# Nanobody variants against a Solanoideae disease resistance protein

The target was a disease resistance protein from Solanoideae.

Target sequence: MMVLLDSRLTEDPMPILGMLTNLRNLKFFRAYEGKEITCSDNSFSQLEILRLDCLENLERWHLATSAMPHIKGFAIHRCPKLKEIPERMKEVKITPFR

Starting nanobody, numbered sequentially along the chain: EVQLVESGGGLVQPGRSLTLSCAASGFAVSTYIMGWYRQAPGKQRELVAAIRDDRTYYIDSVRGRFTISRDNAKNSIYLQMNSLRPEDTALYYCARFVISGERNILKTYWGQGTQVTVSS

Backbone model:
Amino acid sequence: MMVLLDSRLTEDPMPILGMLTNLRNLKFFRAYEGKEITCSDNSFSQLEILRLDCLENLERWHLATSAMPHIKGFAIHRCPKLKEIPERMKEVKITPFR
Amino acid sequence: EVQLVESGGGLVQPGRSLTLSCAASGFAVSTYIMGWYRQAPGKQRELVAAIRDDRTYYIDSVRGRFTISRDNAKNSIYLQMNSLRPEDTALYYCARFVISGERNILKTYWGQGTQVTVSS
Repeated sequence: MMVLLDSRLTEDPMPILGMLTNLRNLKFFRAYEGKEITCSDNSFSQLEILRLDCLENLERWHLATSAMPHIKGFAIHRCPKLKEIPERMKEVKITPFR
Repeated sequence: EVQLVESGGGLVQPGRSLTLSCAASGFAVSTYIMGWYRQAPGKQRELVAAIRDDRTYYIDSVRGRFTISRDNAKNSIYLQMNSLRPEDTALYYCARFVISGERNILKTYWGQGTQVTVSS
């Protein structure tokens, strides 16, 4: 499990994190200050659970068709400027925050 | 001591090619995710390409034109830039990404950069 807590990165970390072949759980809390994240083809190959919290400036999330092929759970809170999540993520079971 | 030294930048005409090199010392490039960032004046720094083993990443604006590669014997990474456009003008940085399994902390190490200018 990886938790980016209060990192406030200015550069999109998803392209790098998406190259991690053993990453199964990822949580962001106030971790990224930018407007876009991009999950490219074949990225996040083992990711099962994604939680996004307090990404206050996030406006766009680009998710490639082949990204996150094993995603099973998704939660998003306090991302007020993100108008739409990617269509594929609307079909993912919402996980509880605990 | 970890060092990253970029080279190969220059002034070129649109449509031409340029190869950037990054010589690494203090670590083996084969054991880390390595990449190239660029920063144009007044813009945010953006990841251009990254490599881990046989896996590569490119931003959409360079996909099909740029190729990242690794030479483990020379402990170096390269960025082959073809069909250069004026919007590719930027200071290009070599980067090493370190992700601690113990604490899951993402840390980035940068070189000093090499300038690429594409203009007629």

All structures and binding outcomes here were computed, and none was measured.

1. The first round made I99V in the nanobody's CDR3, where I99 lay against target M2 and L20. According to the prediction, the variant bound about as well as the starting design, which remained the baseline. Valine kept M2 but lost its packing with L20, suggesting that isoleucine's extra carbon contributed little.

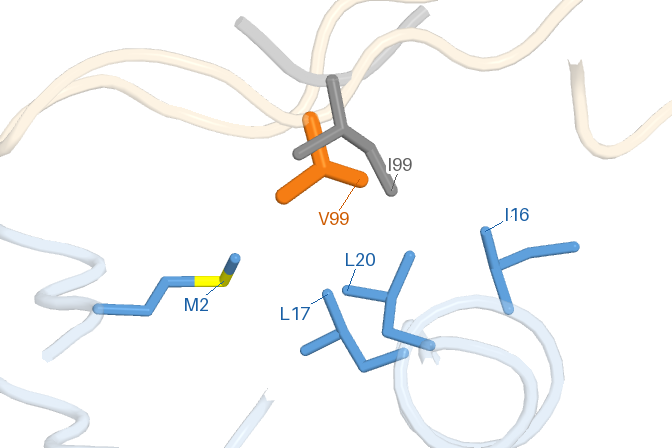
I99V, with the old side chain in gray, the new one in orange and target M2, I16, L17 and L20 in blue. Throughout, dashed lines are the polar contacts of just the one model drawn; the discussion ignores those that don't recur across predictions.

2. F97H replaced a CDR3 phenylalanine that rested on I16, in a target helix. With this mutation, the modelled complex seemed more tightly bound, and F97H entered the baseline. Histidine rested on the same residue. A smaller, more polar ring may have suited the surroundings, but the contacts did not explain the gain.

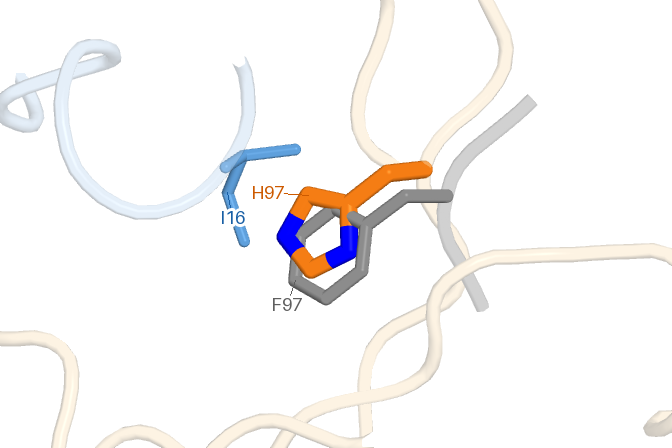
F97H beside target I16.

3. N104E put a negative charge in CDR3, where asparagine contacted target M2. Relative to the baseline, the variant was predicted to bind about the same, and it was not kept. Glutamate also contacted M2, apparently with little cost or benefit from its charge.

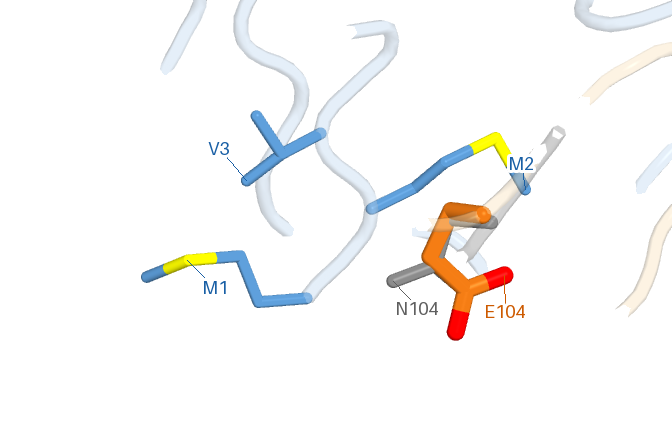
N104E with target M1, M2 and V3.

4. A50M enlarged a CDR2 alanine that only grazed target I16 and M19. With A50M in place, the target was engaged less well in the model, so alanine stayed. Methionine pressed against target P15, I16 and M19, and binder L106 reached I16. However, binder Y37, L47 and R52 lost their packing against target E11, I16 and M19, respectively. The added bulk probably crowded the helical surface and unsettled the surrounding contacts.

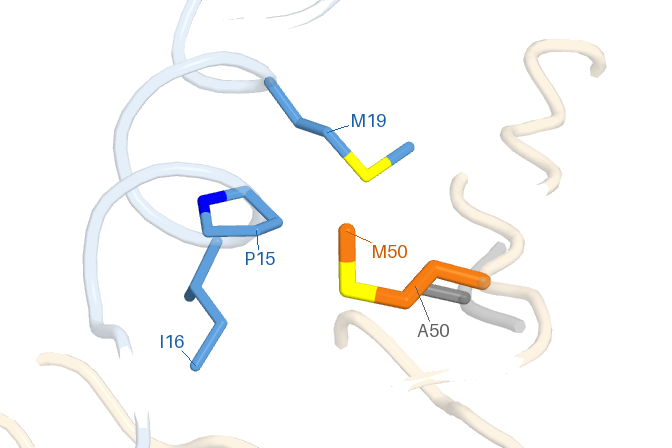
A50M with target P15, I16 and M19.

5. L106Y changed a CDR3 leucine that sat against target P13. Following the mutation, predicted binding was greatly enhanced, and L106Y joined F97H in the baseline. Tyrosine kept P13 and also reached target L4, L9, I16 and L17. Binder N104 meanwhile left target M2 to lie against V3 and hydrogen-bond to its backbone. The broad ring likely covered a hydrophobic patch that leucine could not span, and the new hydrogen bond may have helped.

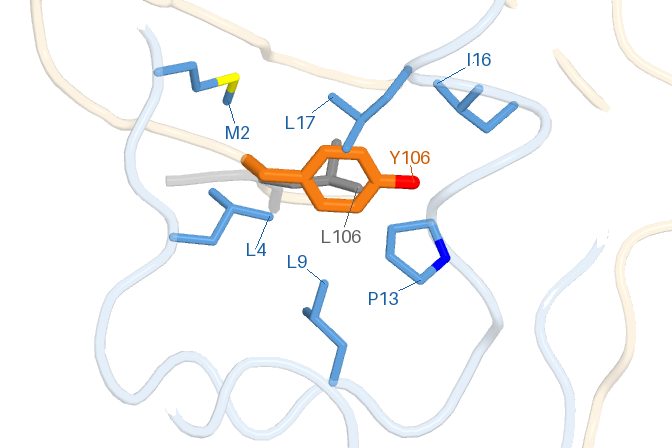
L106Y among target M2, L4, L9, P13, I16 and L17.

6. R55L removed a positive charge from CDR2, where arginine brushed target G18, M19 and N42. The prediction had this variant binding much like the baseline, which was retained. Leucine made only glancing contact with target M19 and T21, so the position seemed peripheral.

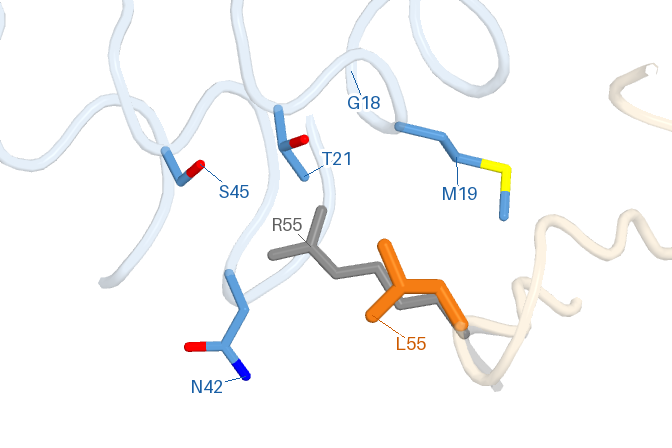
R55L with target G18, M19, T21, N42 and S45.

7. N104Q lengthened the binder side chain that now lay against target V3 and hydrogen-bonded to its backbone. With N104Q, the computed complex seemed about as tightly bound, and asparagine stayed. Glutamine preserved both interactions, probably because it offered the same amide group on a flexible arm.

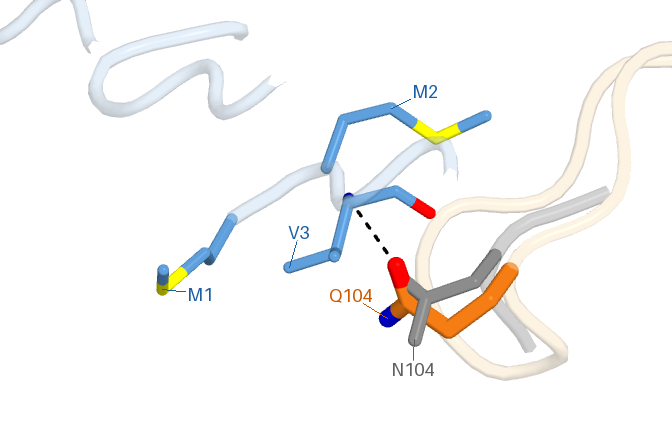
N104Q with target M1, M2 and V3.

8. G101I added a branched side chain to CDR3, where glycine scarcely met target M1 and M2. Relative to the baseline, the variant was expected to bind better, and G101I was carried forward with F97H and L106Y. Isoleucine nestled against target M2, L20, N22 and L23, while binder I99 gave up M2. Burying nonpolar surface that glycine had left uncovered was the likely benefit.

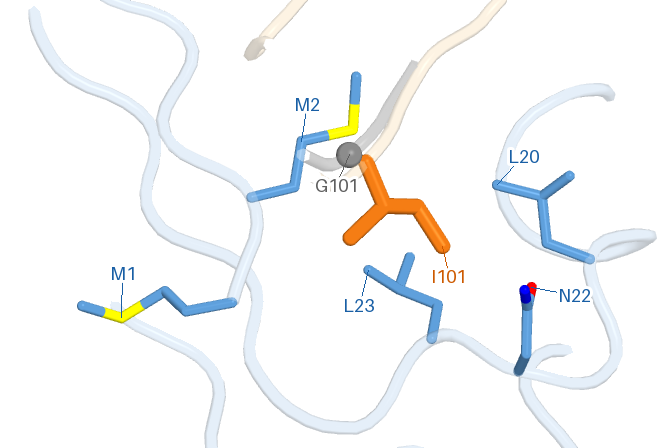
G101I among target M1, M2, L20, N22 and L23.

9. R52Y replaced a CDR2 arginine that lay along target M19 and hydrogen-bonded to its backbone. With tyrosine in place, the model engaged the target about as well as before, and the baseline stood. The ring kept the packing without the hydrogen bond. Binder R55 bonded to that backbone instead, and binder I99 gained target M2 and L17, which may have offset the loss.

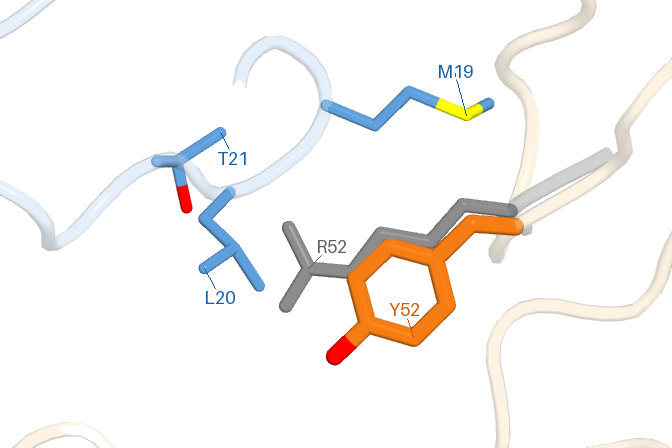
R52Y with target M19, L20 and T21.

10. Y106E substituted an acid for the binder ring that spanned target L4, L9, P13, I16 and L17. Following this mutation, computed binding was sharply reduced, and tyrosine was retained. Glutamate only skimmed L4 and L9, although binder I99 picked up target M2 and L17. The likely penalty came from uncovering the hydrophobic patch and placing a charge beside it.

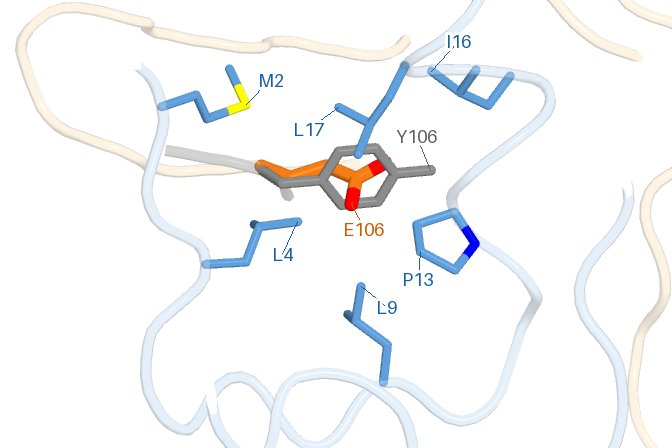
Y106E among target M2, L4, L9, P13, I16 and L17.

11. I105K introduced a positive charge at a CDR3 position in faint contact with target M2. According to the prediction, the variant bound much as the baseline did, and it was set aside. Lysine was similarly marginal, while binder I99 regained M2. Position 105 probably stayed exposed enough to tolerate a charge.

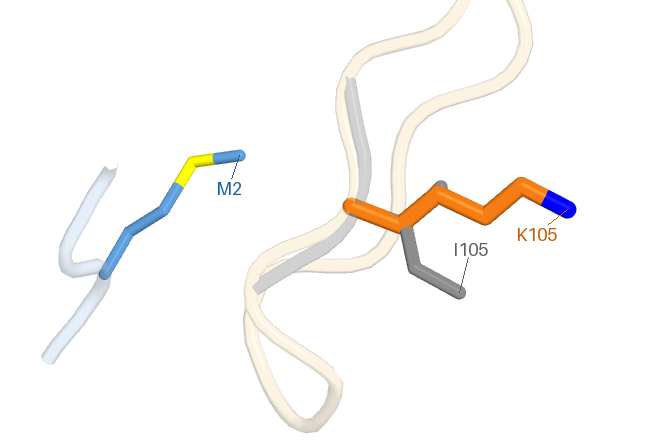
I105K beside target M2.

12. R55L was tried again on the current baseline, in which the arginine only grazed target M19. With leucine, the modelled complex seemed about as tightly bound, so R55 remained. Leucine also just grazed M19, again suggesting that little depended on this side chain.

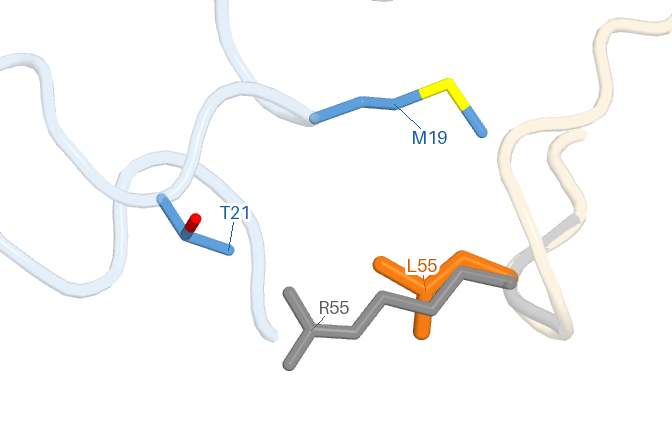
R55L with target M19 and T21.

13. Y106I put a smaller, aliphatic residue where the binder's tyrosine covered target L4, L9, P13, I16 and L17. Relative to the baseline, it was predicted to bind worse and was dropped. Isoleucine held L4 and L17 and added target M2, but lost the rest. Together with the leucine and glutamate results, this suggested that the site needed a ring's reach as well as nonpolar character.

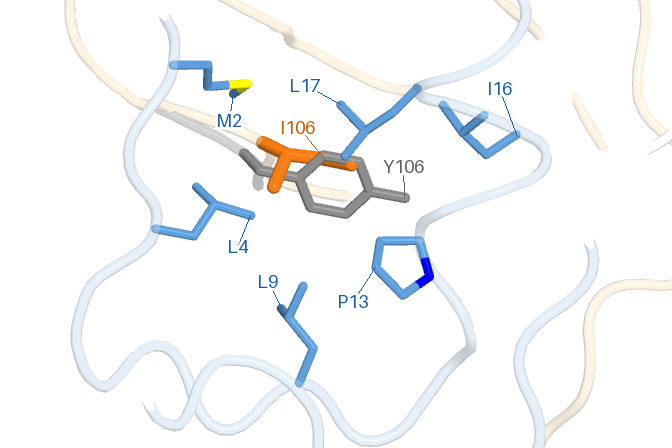
Y106I among target M2, L4, L9, P13, I16 and L17.

14. I99V was repeated, with the binder's isoleucine now resting on target L20 alone. With valine in place, predicted engagement of the target roughly matched the baseline, which was left unchanged. Valine still reached L20, so either branched side chain seemed sufficient.

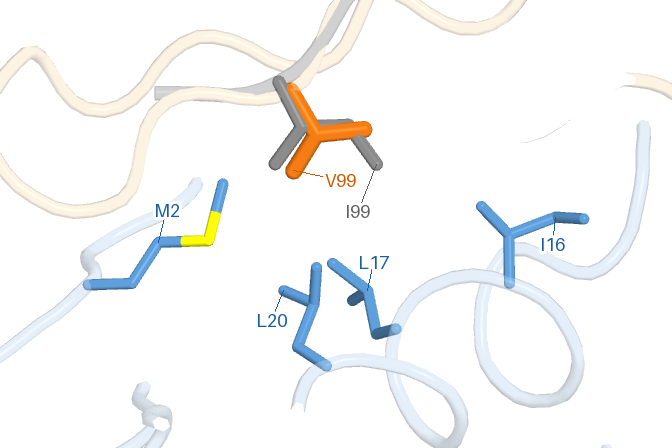
I99V with target M2, I16, L17 and L20.

15. I105V shortened the CDR3 isoleucine that lightly brushed target M2. Following the mutation, modelled binding was essentially unaltered, and isoleucine stayed. Valine's contact was also slight, while binder R55 and I99 gained packing against target N42 and M2, respectively. As with lysine, the result suggested a position at the edge of the interface.

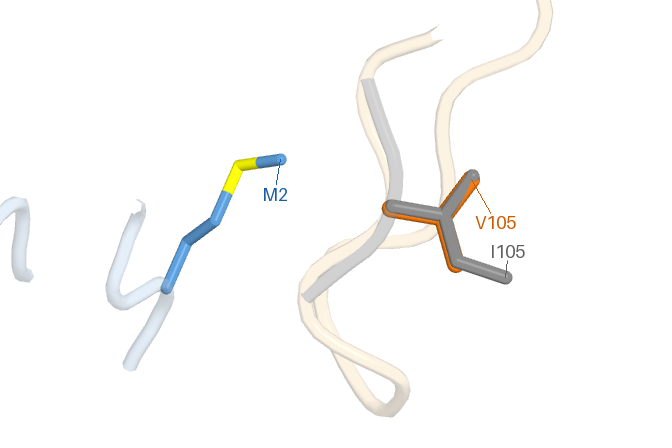
I105V beside target M2.

16. N104I removed the amide of the binder residue that lay against target V3 and hydrogen-bonded to its backbone. With N104I, the predicted complex seemed more loosely bound, and the mutation was rejected. Isoleucine still touched V3, but the hydrogen bond was gone. That loss was the likely cause, since glutamine had kept the bond and glutamate had been tolerated before it formed.

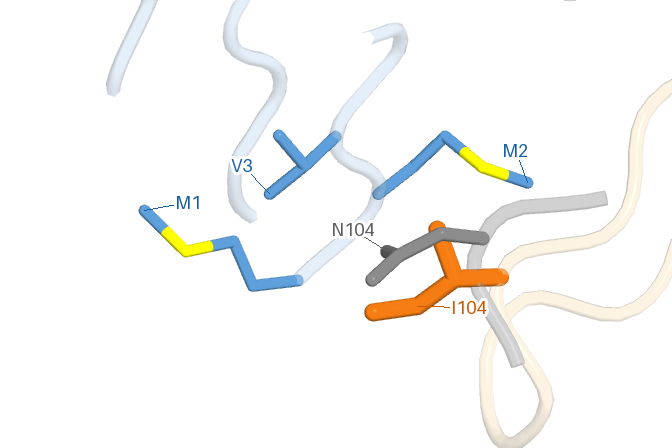
N104I with target M1, M2 and V3.

17. R52H placed a small polar ring where the binder's arginine contacted target M19 and bonded to its backbone. According to the prediction, the variant bound about as well as the baseline, and it was not adopted. Histidine kept only the packing. As with R52Y, binder R55 took over the backbone hydrogen bond, possibly compensating.

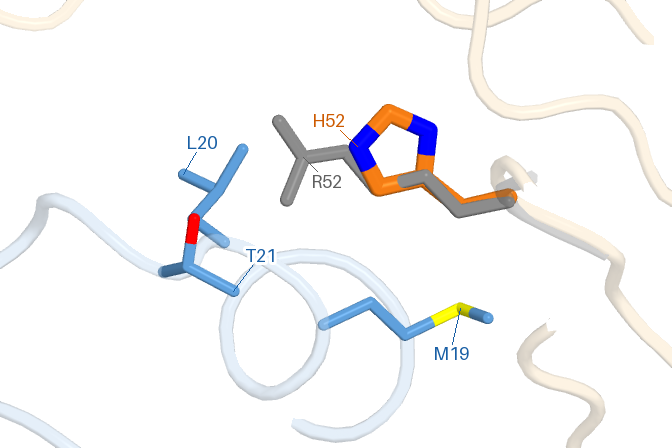
R52H with target M19, L20 and T21.

18. R52Q exchanged the same arginine, with its packing and backbone bond at target M19, for a neutral amide. Relative to the baseline, computed binding was about the same, and arginine was kept. Glutamine hardly reached target M19 and L20, and no substitute hydrogen bond appeared. The bond therefore seemed dispensable, and compensation by binder R55 was not needed to explain the tyrosine and histidine results.

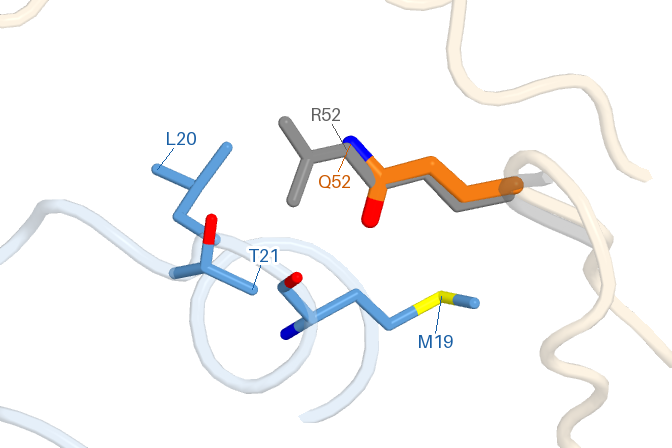
R52Q with target M19, L20 and T21.

The best design in the series carried F97H, G101I and L106Y. It was predicted to bind far better than the starting nanobody, and its interface was modelled with confidence.

Final sequence: EVQLVESGGGLVQPGRSLTLSCAASGFAVSTYIMGWYRQAPGKQRELVAAIRDDRTYYIDSVRGRFTISRDNAKNSIYLQMNSLRPEDTALYYCARHVISIERNIYKTYWGQGTQVTVSS

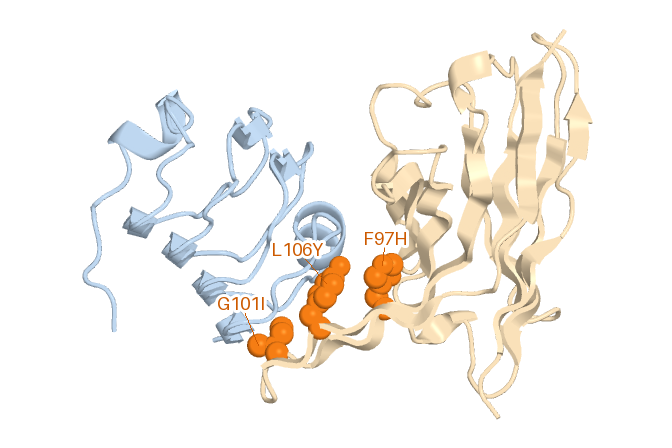
The final complex, with the target in pale blue, the nanobody in pale orange and the side chains changed by F97H, G101I and L106Y as orange spheres.

The predictions favored a CDR3 that covered the target's nonpolar surface. The largest effects came at binder position 106, where tyrosine spanned target L4, L9, P13, I16 and L17. Isoleucine at 101 covered the patch around target M2, L20, N22 and L23. Position 104 did best with an amide, asparagine or glutamine, bonded to the backbone of target V3. Histidine was preferred to phenylalanine at 97, for reasons that remained unclear.

Outside CDR3, binder Y37, R45 and W110 surrounded target E11, with R45 forming a salt bridge. Binder I33, L47 and Y57 together met target P15, I16, M19 and S40. None of these binder residues was mutated, so their importance went untested. Binder positions 52, 55, 99 and 105 tolerated every substitution tried, without improvement. The predictions favored keeping position 50 small, and avoiding an acidic or smaller aliphatic residue at 106 or a side chain unable to hydrogen-bond at 104.